# Recognition of a CdiA tRNA nuclease by a minibinder

The target is a tRNA nuclease CdiA C-terminal domain-containing protein, possibly a single domain of it.

Target sequence: MQVFQTQPNTRMSKASGGTRNYSGNPKTMAKRESEFQAIVSTGNYKDSYFDKSGGYYVVHNNHNKIADPNTNKEMYAAEVLAKKGYRVYLMSEMSYITGAKKTDGFKEHAVMDMKTINSASAYKVENALKSAAKQGAEVAILIQNNKAMTKEYVKDQISMYLTHAKGNERGNLKEVIVVGLSGNVHRHKL

Starting binder sequence: MKPLERLQEELEKAGSNKLWALYLGFVEAVKGYPLKEKYKIYKEGRKMVRAEEKKQKEEAKKQ

All structures and outcomes described here are computed predictions, and none has been measured in an experiment.

## The two contact helices

The first step changes the binder's L to V at position 24 and E to D at position 53, and scores far below the starting design. On helix 2, L24 rests against the target's I39, Y89 and M91; the shorter valine trades I39 for Y45. On helix 3, D53 loses a marginal contact with target K31. Poorer hydrophobic packing is a plausible cause, but the two changes are not separated. The starting design remains the template, the best design so far, on which each step builds.

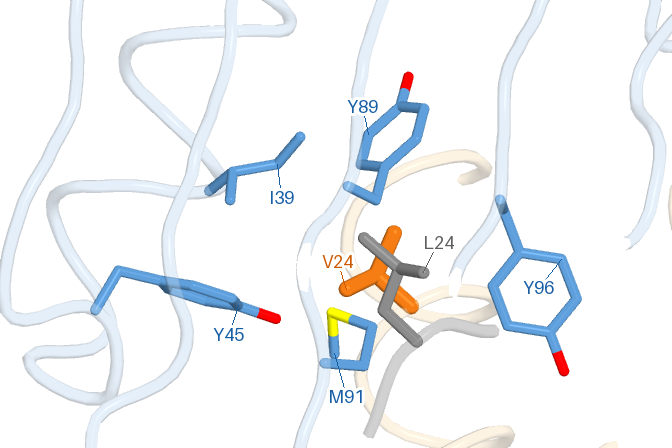
L to V at position 24, with the old side chain in gray, the new one in orange, and target residues including I39, Y45, Y89 and M91 in blue. Only one of the repeated predictions is pictured each time, with dashes for its possible hydrogen bonds; the description keeps to bonds found in a majority of the models.

Changing E to H at position 53 scores about level with the template and is not kept. Histidine, like glutamate, only grazes target K31, which suggests that a negative charge contributes little at this edge.

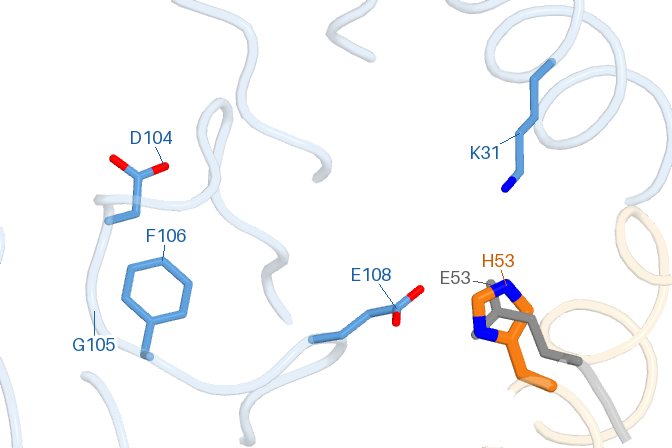
E to H at position 53, with target K31, D104, F106 and E108.

With K to E at position 38, the design scores far below the template. K38, on binder helix 3, forms a salt bridge with E93 in a target loop. The variant cannot be placed reliably on the target, so its contacts are unknown, but replacing an ion pair with two negative charges is a likely source of trouble.

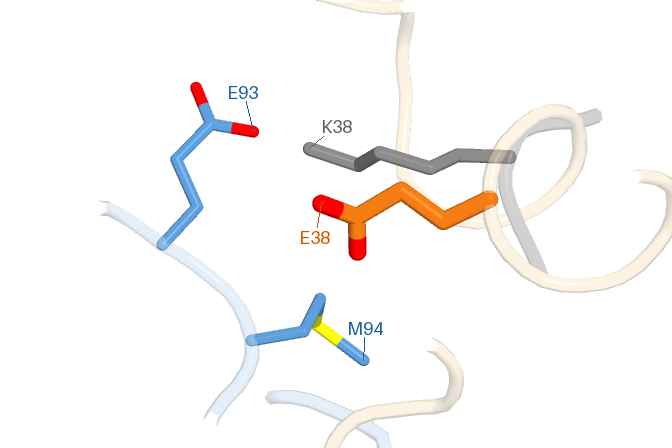
K to E at position 38 near target E93 and M94, with the variant laid onto the earlier design's pose.

## Along helix 2

The next step pairs N to V at position 17 with E to A at position 28, and scores below the template. Binder N17 lies against target S34 and hydrogen-bonds to it, whereas valine merely brushes that helix. Binder E28 contacts the target's H60, M91 and S92 and hydrogen-bonds to both the side chain and backbone of S92; alanine reaches only H60. Both changes remove hydrogen bonds, so either could be responsible.

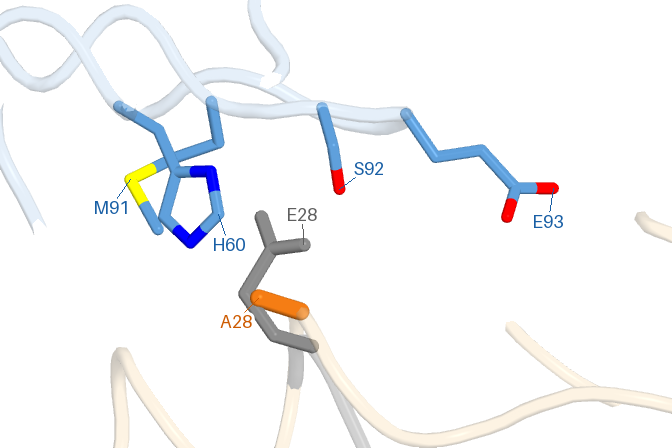
E to A at position 28, with target H60, M91, S92 and E93.

On its own, N to L at position 17 scores below the template. Leucine cannot replace the amide's hydrogen bond to target S34 and finds no lasting contact instead. A larger hydrophobic group seems ill suited to this small polar partner.

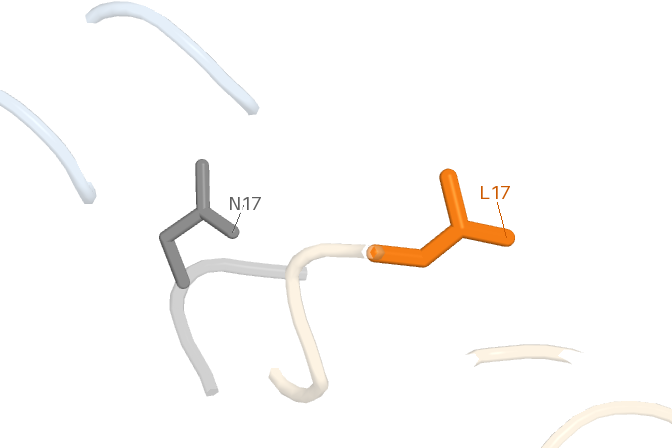
N to L at position 17, with the old binder laid onto the new pose and no target residue near enough to draw.

A change of L to Y at position 24 scores above the template. Tyrosine keeps leucine's contacts with target Y89 and M91, exchanges I39 for Y96, and adds a hydrogen bond to H109. The ring probably suits this aromatic and methionine surface, while the hydroxyl engages a polar partner that leucine cannot. The Y24 design becomes the template.

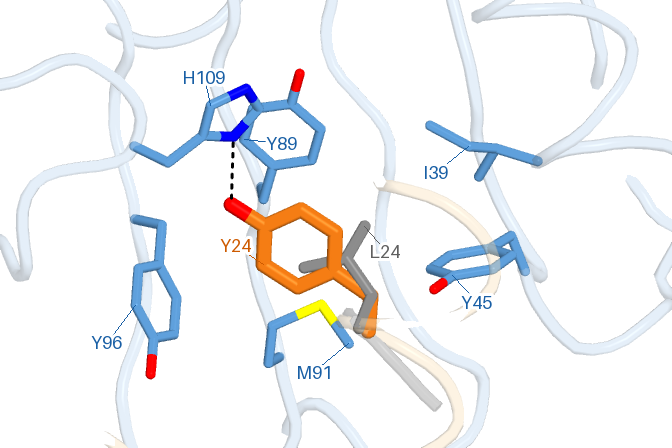
L to Y at position 24, with target I39, Y89, M91, Y96 and H109.

## The target's E138 region and I39 helix

Together, K to E at position 18 and R to K at position 46 score on a par with the template, and neither is carried forward. Binder position 18 only skims target A38 with either charge. K46 retains arginine's packing against target H109 and its hydrogen bond to that residue's backbone, but loses the salt bridge to E138. That bridge appears dispensable, at least in this combination.

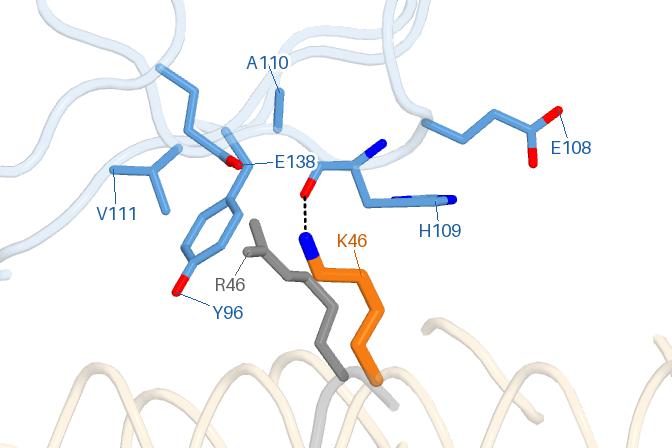
R to K at position 46, with target E108, H109, V111 and E138.

After A to L at position 21, the binder scores below the template. Alanine sits against target I39, and leucine extends this contact to A38 and T42 on the same helix. The added contacts do not explain the decline. One possibility is that the extra bulk keeps the binder from settling closely elsewhere.

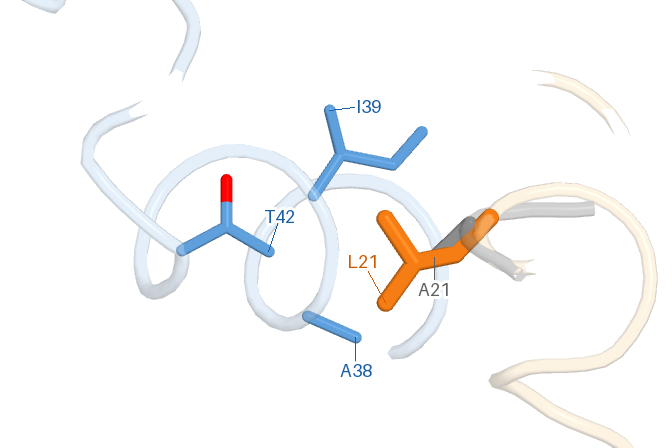
A to L at position 21, with target A38, I39 and T42.

Changing Y to E at position 39 leaves the score essentially unmoved, and the template stays. Binder Y39 contacts target V111, E138 and N172 in the starting design, yet has no consistent partner in the current template. Glutamate makes only glancing contact with target G136 and N172, so little seems to be lost or gained.

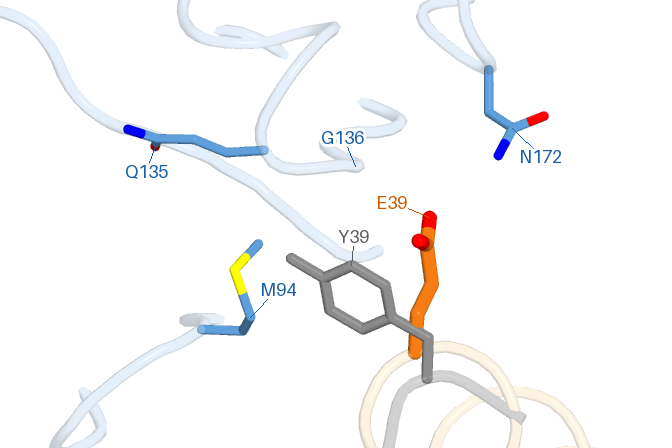
Y to E at position 39, with target M94, Q135, G136 and N172.

Combining E to Q at position 28 with R to P at position 46 scores far below the template. No dependable binding arrangement emerges. In the template, these residues hydrogen-bond to target S92 and H109, respectively. Glutamine removes a charge, while proline lacks a backbone NH and may distort helix 3; this step cannot tell the effects apart.

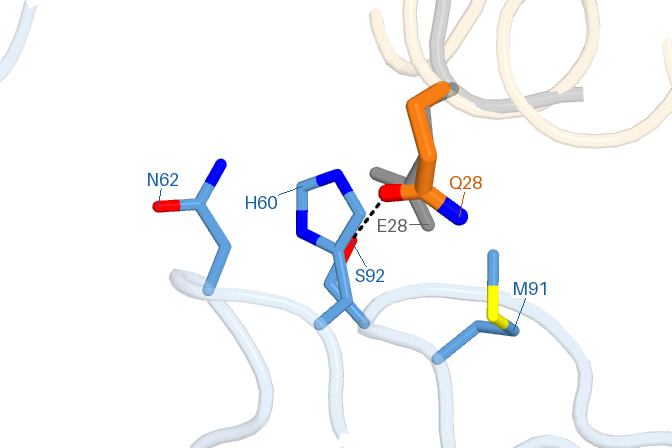
E to Q at position 28, with target H60, N62, M91 and S92.

## The surface around target Y89 and M91

The change of Y to I at position 24 scores far below the template. Isoleucine touches target Y45, Y89 and M91 but gives up Y96 and the hydrogen bond to H109. Binder W20 gains contacts with target Y89 and F106, while binder E28 loses its packing against S92. A β-branched side chain apparently cannot span the site as tyrosine does.

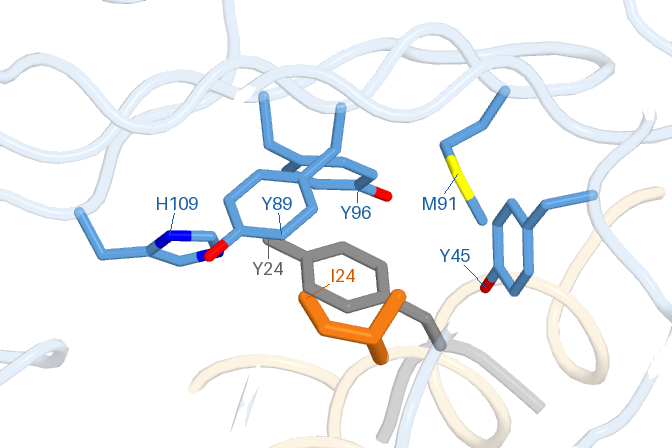
Y to I at position 24, with target Y45, Y89, M91, Y96 and H109.

A variant carrying Y to V at position 24 and R to Q at position 50 also scores far below the template. Valine contacts only target Y45 and Y89, and binder position 50 moves its hydrogen bond from the backbone of target E108 to that of F106. Binder W20 gains contacts, while N17 loses its packing against target S34. The isoleucine result points toward position 24, though Q50 may contribute.

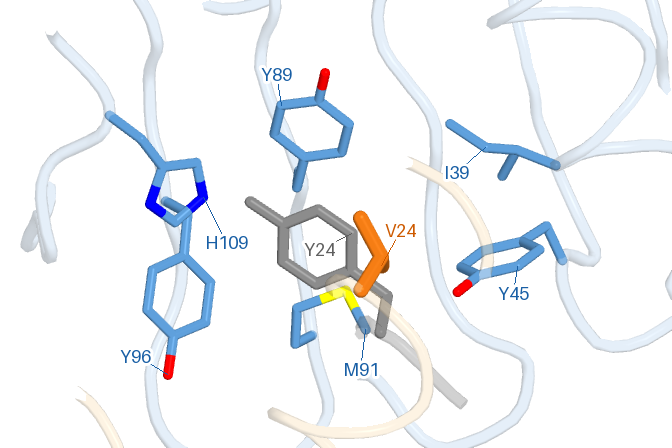
Y to V at position 24, with target Y45, Y89, M91, Y96 and H109.

With W to F at position 20, the score roughly matches the template's, and W20 is retained. Tryptophan leans on target H109, whereas phenylalanine lies among E35, I39, Y89, G105 and F106. Binder Y23 and V49 also pick up target F106. The site seems to accept either aromatic arrangement, and the additional contacts bring no evident advantage.

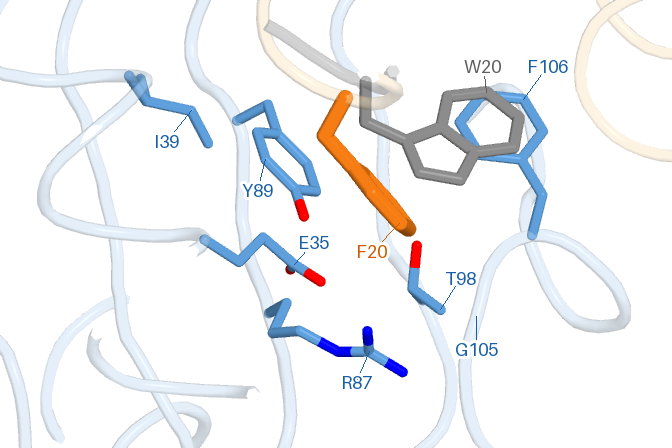
W to F at position 20, with target E35, I39, Y89, G105 and F106.

Made alone, E to A at position 28 scores far below the template. Alanine again keeps only target H60, losing the packing against M91 and S92 and the hydrogen bonds to S92. Glutamate likely supplies both the reach and the acceptor oxygens to hold this loop. The earlier pairing with V17 falls less steeply, but it starts from a different template.

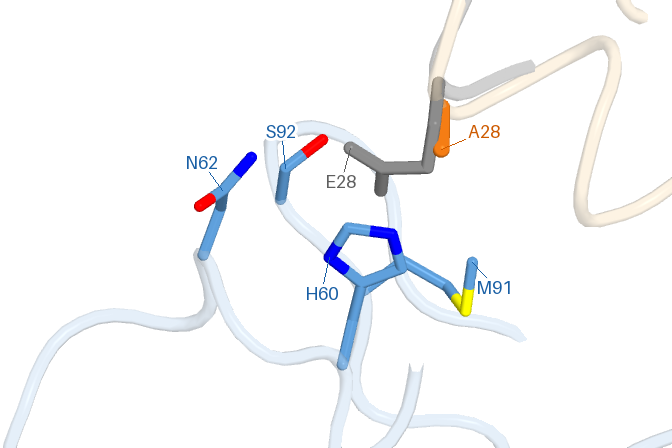
E to A at position 28, with target H60, N62, M91 and S92.

## Helix 2 opposite target Y96 and S34

Changing Y to F at position 23 along with A to G at position 29 scores above the template. Binder Y23 rests on target Y96 and hydrogen-bonds to it, while F23 has no persistent target contact; nor does position 29, before or after. The contacts do not account for the gain, and neither change can be credited alone. Both pass into the new template.

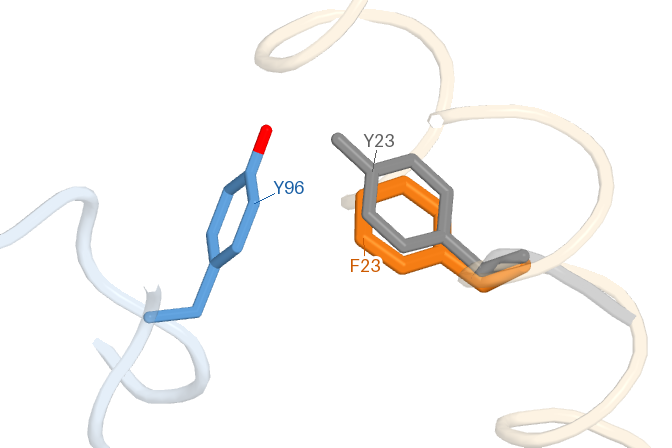
Y to F at position 23, with target Y96.

On this background, Y to R at position 24 scores far below the template. Arginine reaches target I39, Y89 and Y96 but loses M91 and the hydrogen bond to H109. Binder N17 and A21 also lose their respective contacts with target S34 and I39. Length alone seems insufficient, and a charged group may be costly in this largely nonpolar patch.

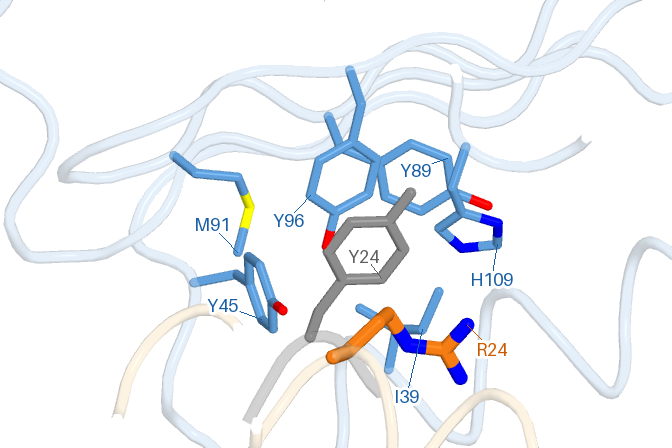
Y to R at position 24, with target I39, Y89, M91, Y96 and H109.

A change of N to S at position 17 scores about even with the template and is not adopted. Serine stays against target S34 without the hydrogen bond. Since leucine loses the contact altogether and scores lower, a compact polar fit may matter more here than that particular bond.

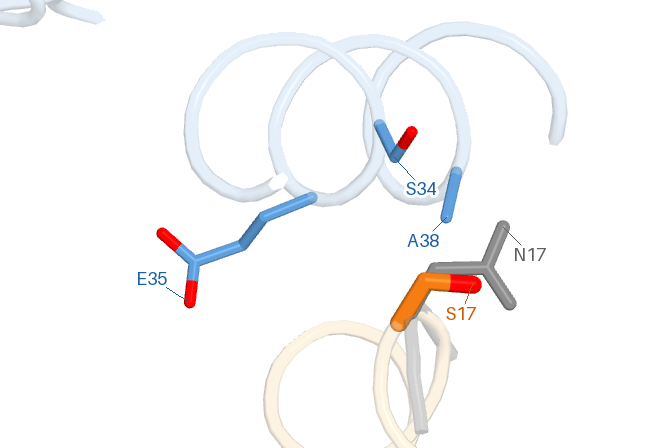
N to S at position 17, with target S34, E35 and A38.

## The whole interface

The best design carries L to Y at position 24, Y to F at position 23 and A to G at position 29. It scores far above the starting design, and its interface is predicted with confidence.

Final binder sequence: MKPLERLQEELEKAGSNKLWALFYGFVEGVKGYPLKEKYKIYKEGRKMVRAEEKKQKEEAKKQ

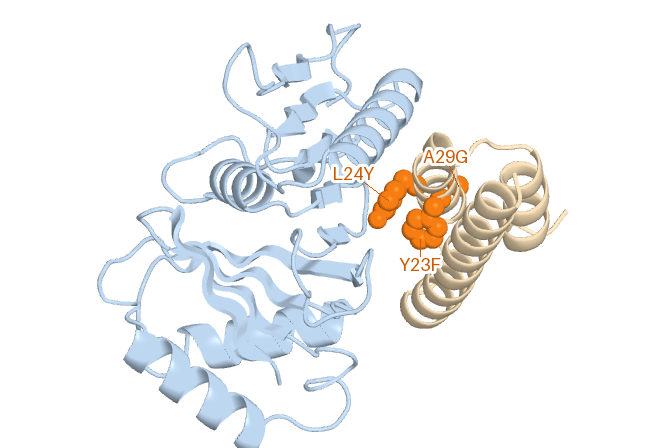
The final complex, with the target in pale blue, the binder in pale orange, and side chains that differ from the start as orange spheres.

The predictions favor a binder that grips the target's stretch from Y89 to Y96 through three side chains. Tyrosine at position 24 covers target Y89, M91 and Y96 and hydrogen-bonds to H109. Glutamate at position 28 holds target S92, and lysine at position 38 pairs with target E93.

Around these, the predictions favor a compact polar residue at binder position 17, alanine over leucine at 21, and F23 with G29 as a pair. They tolerate W or F at 20, Y or E at 39, E or H at 53, and lysine at 46 when accompanied by E18.

The choices to avoid are β-branched residues or arginine at position 24, truncation at 28, a negative charge at 38, and leucine at 17 or 21. Proline at position 46 is also suspect, although it appears only alongside Q28.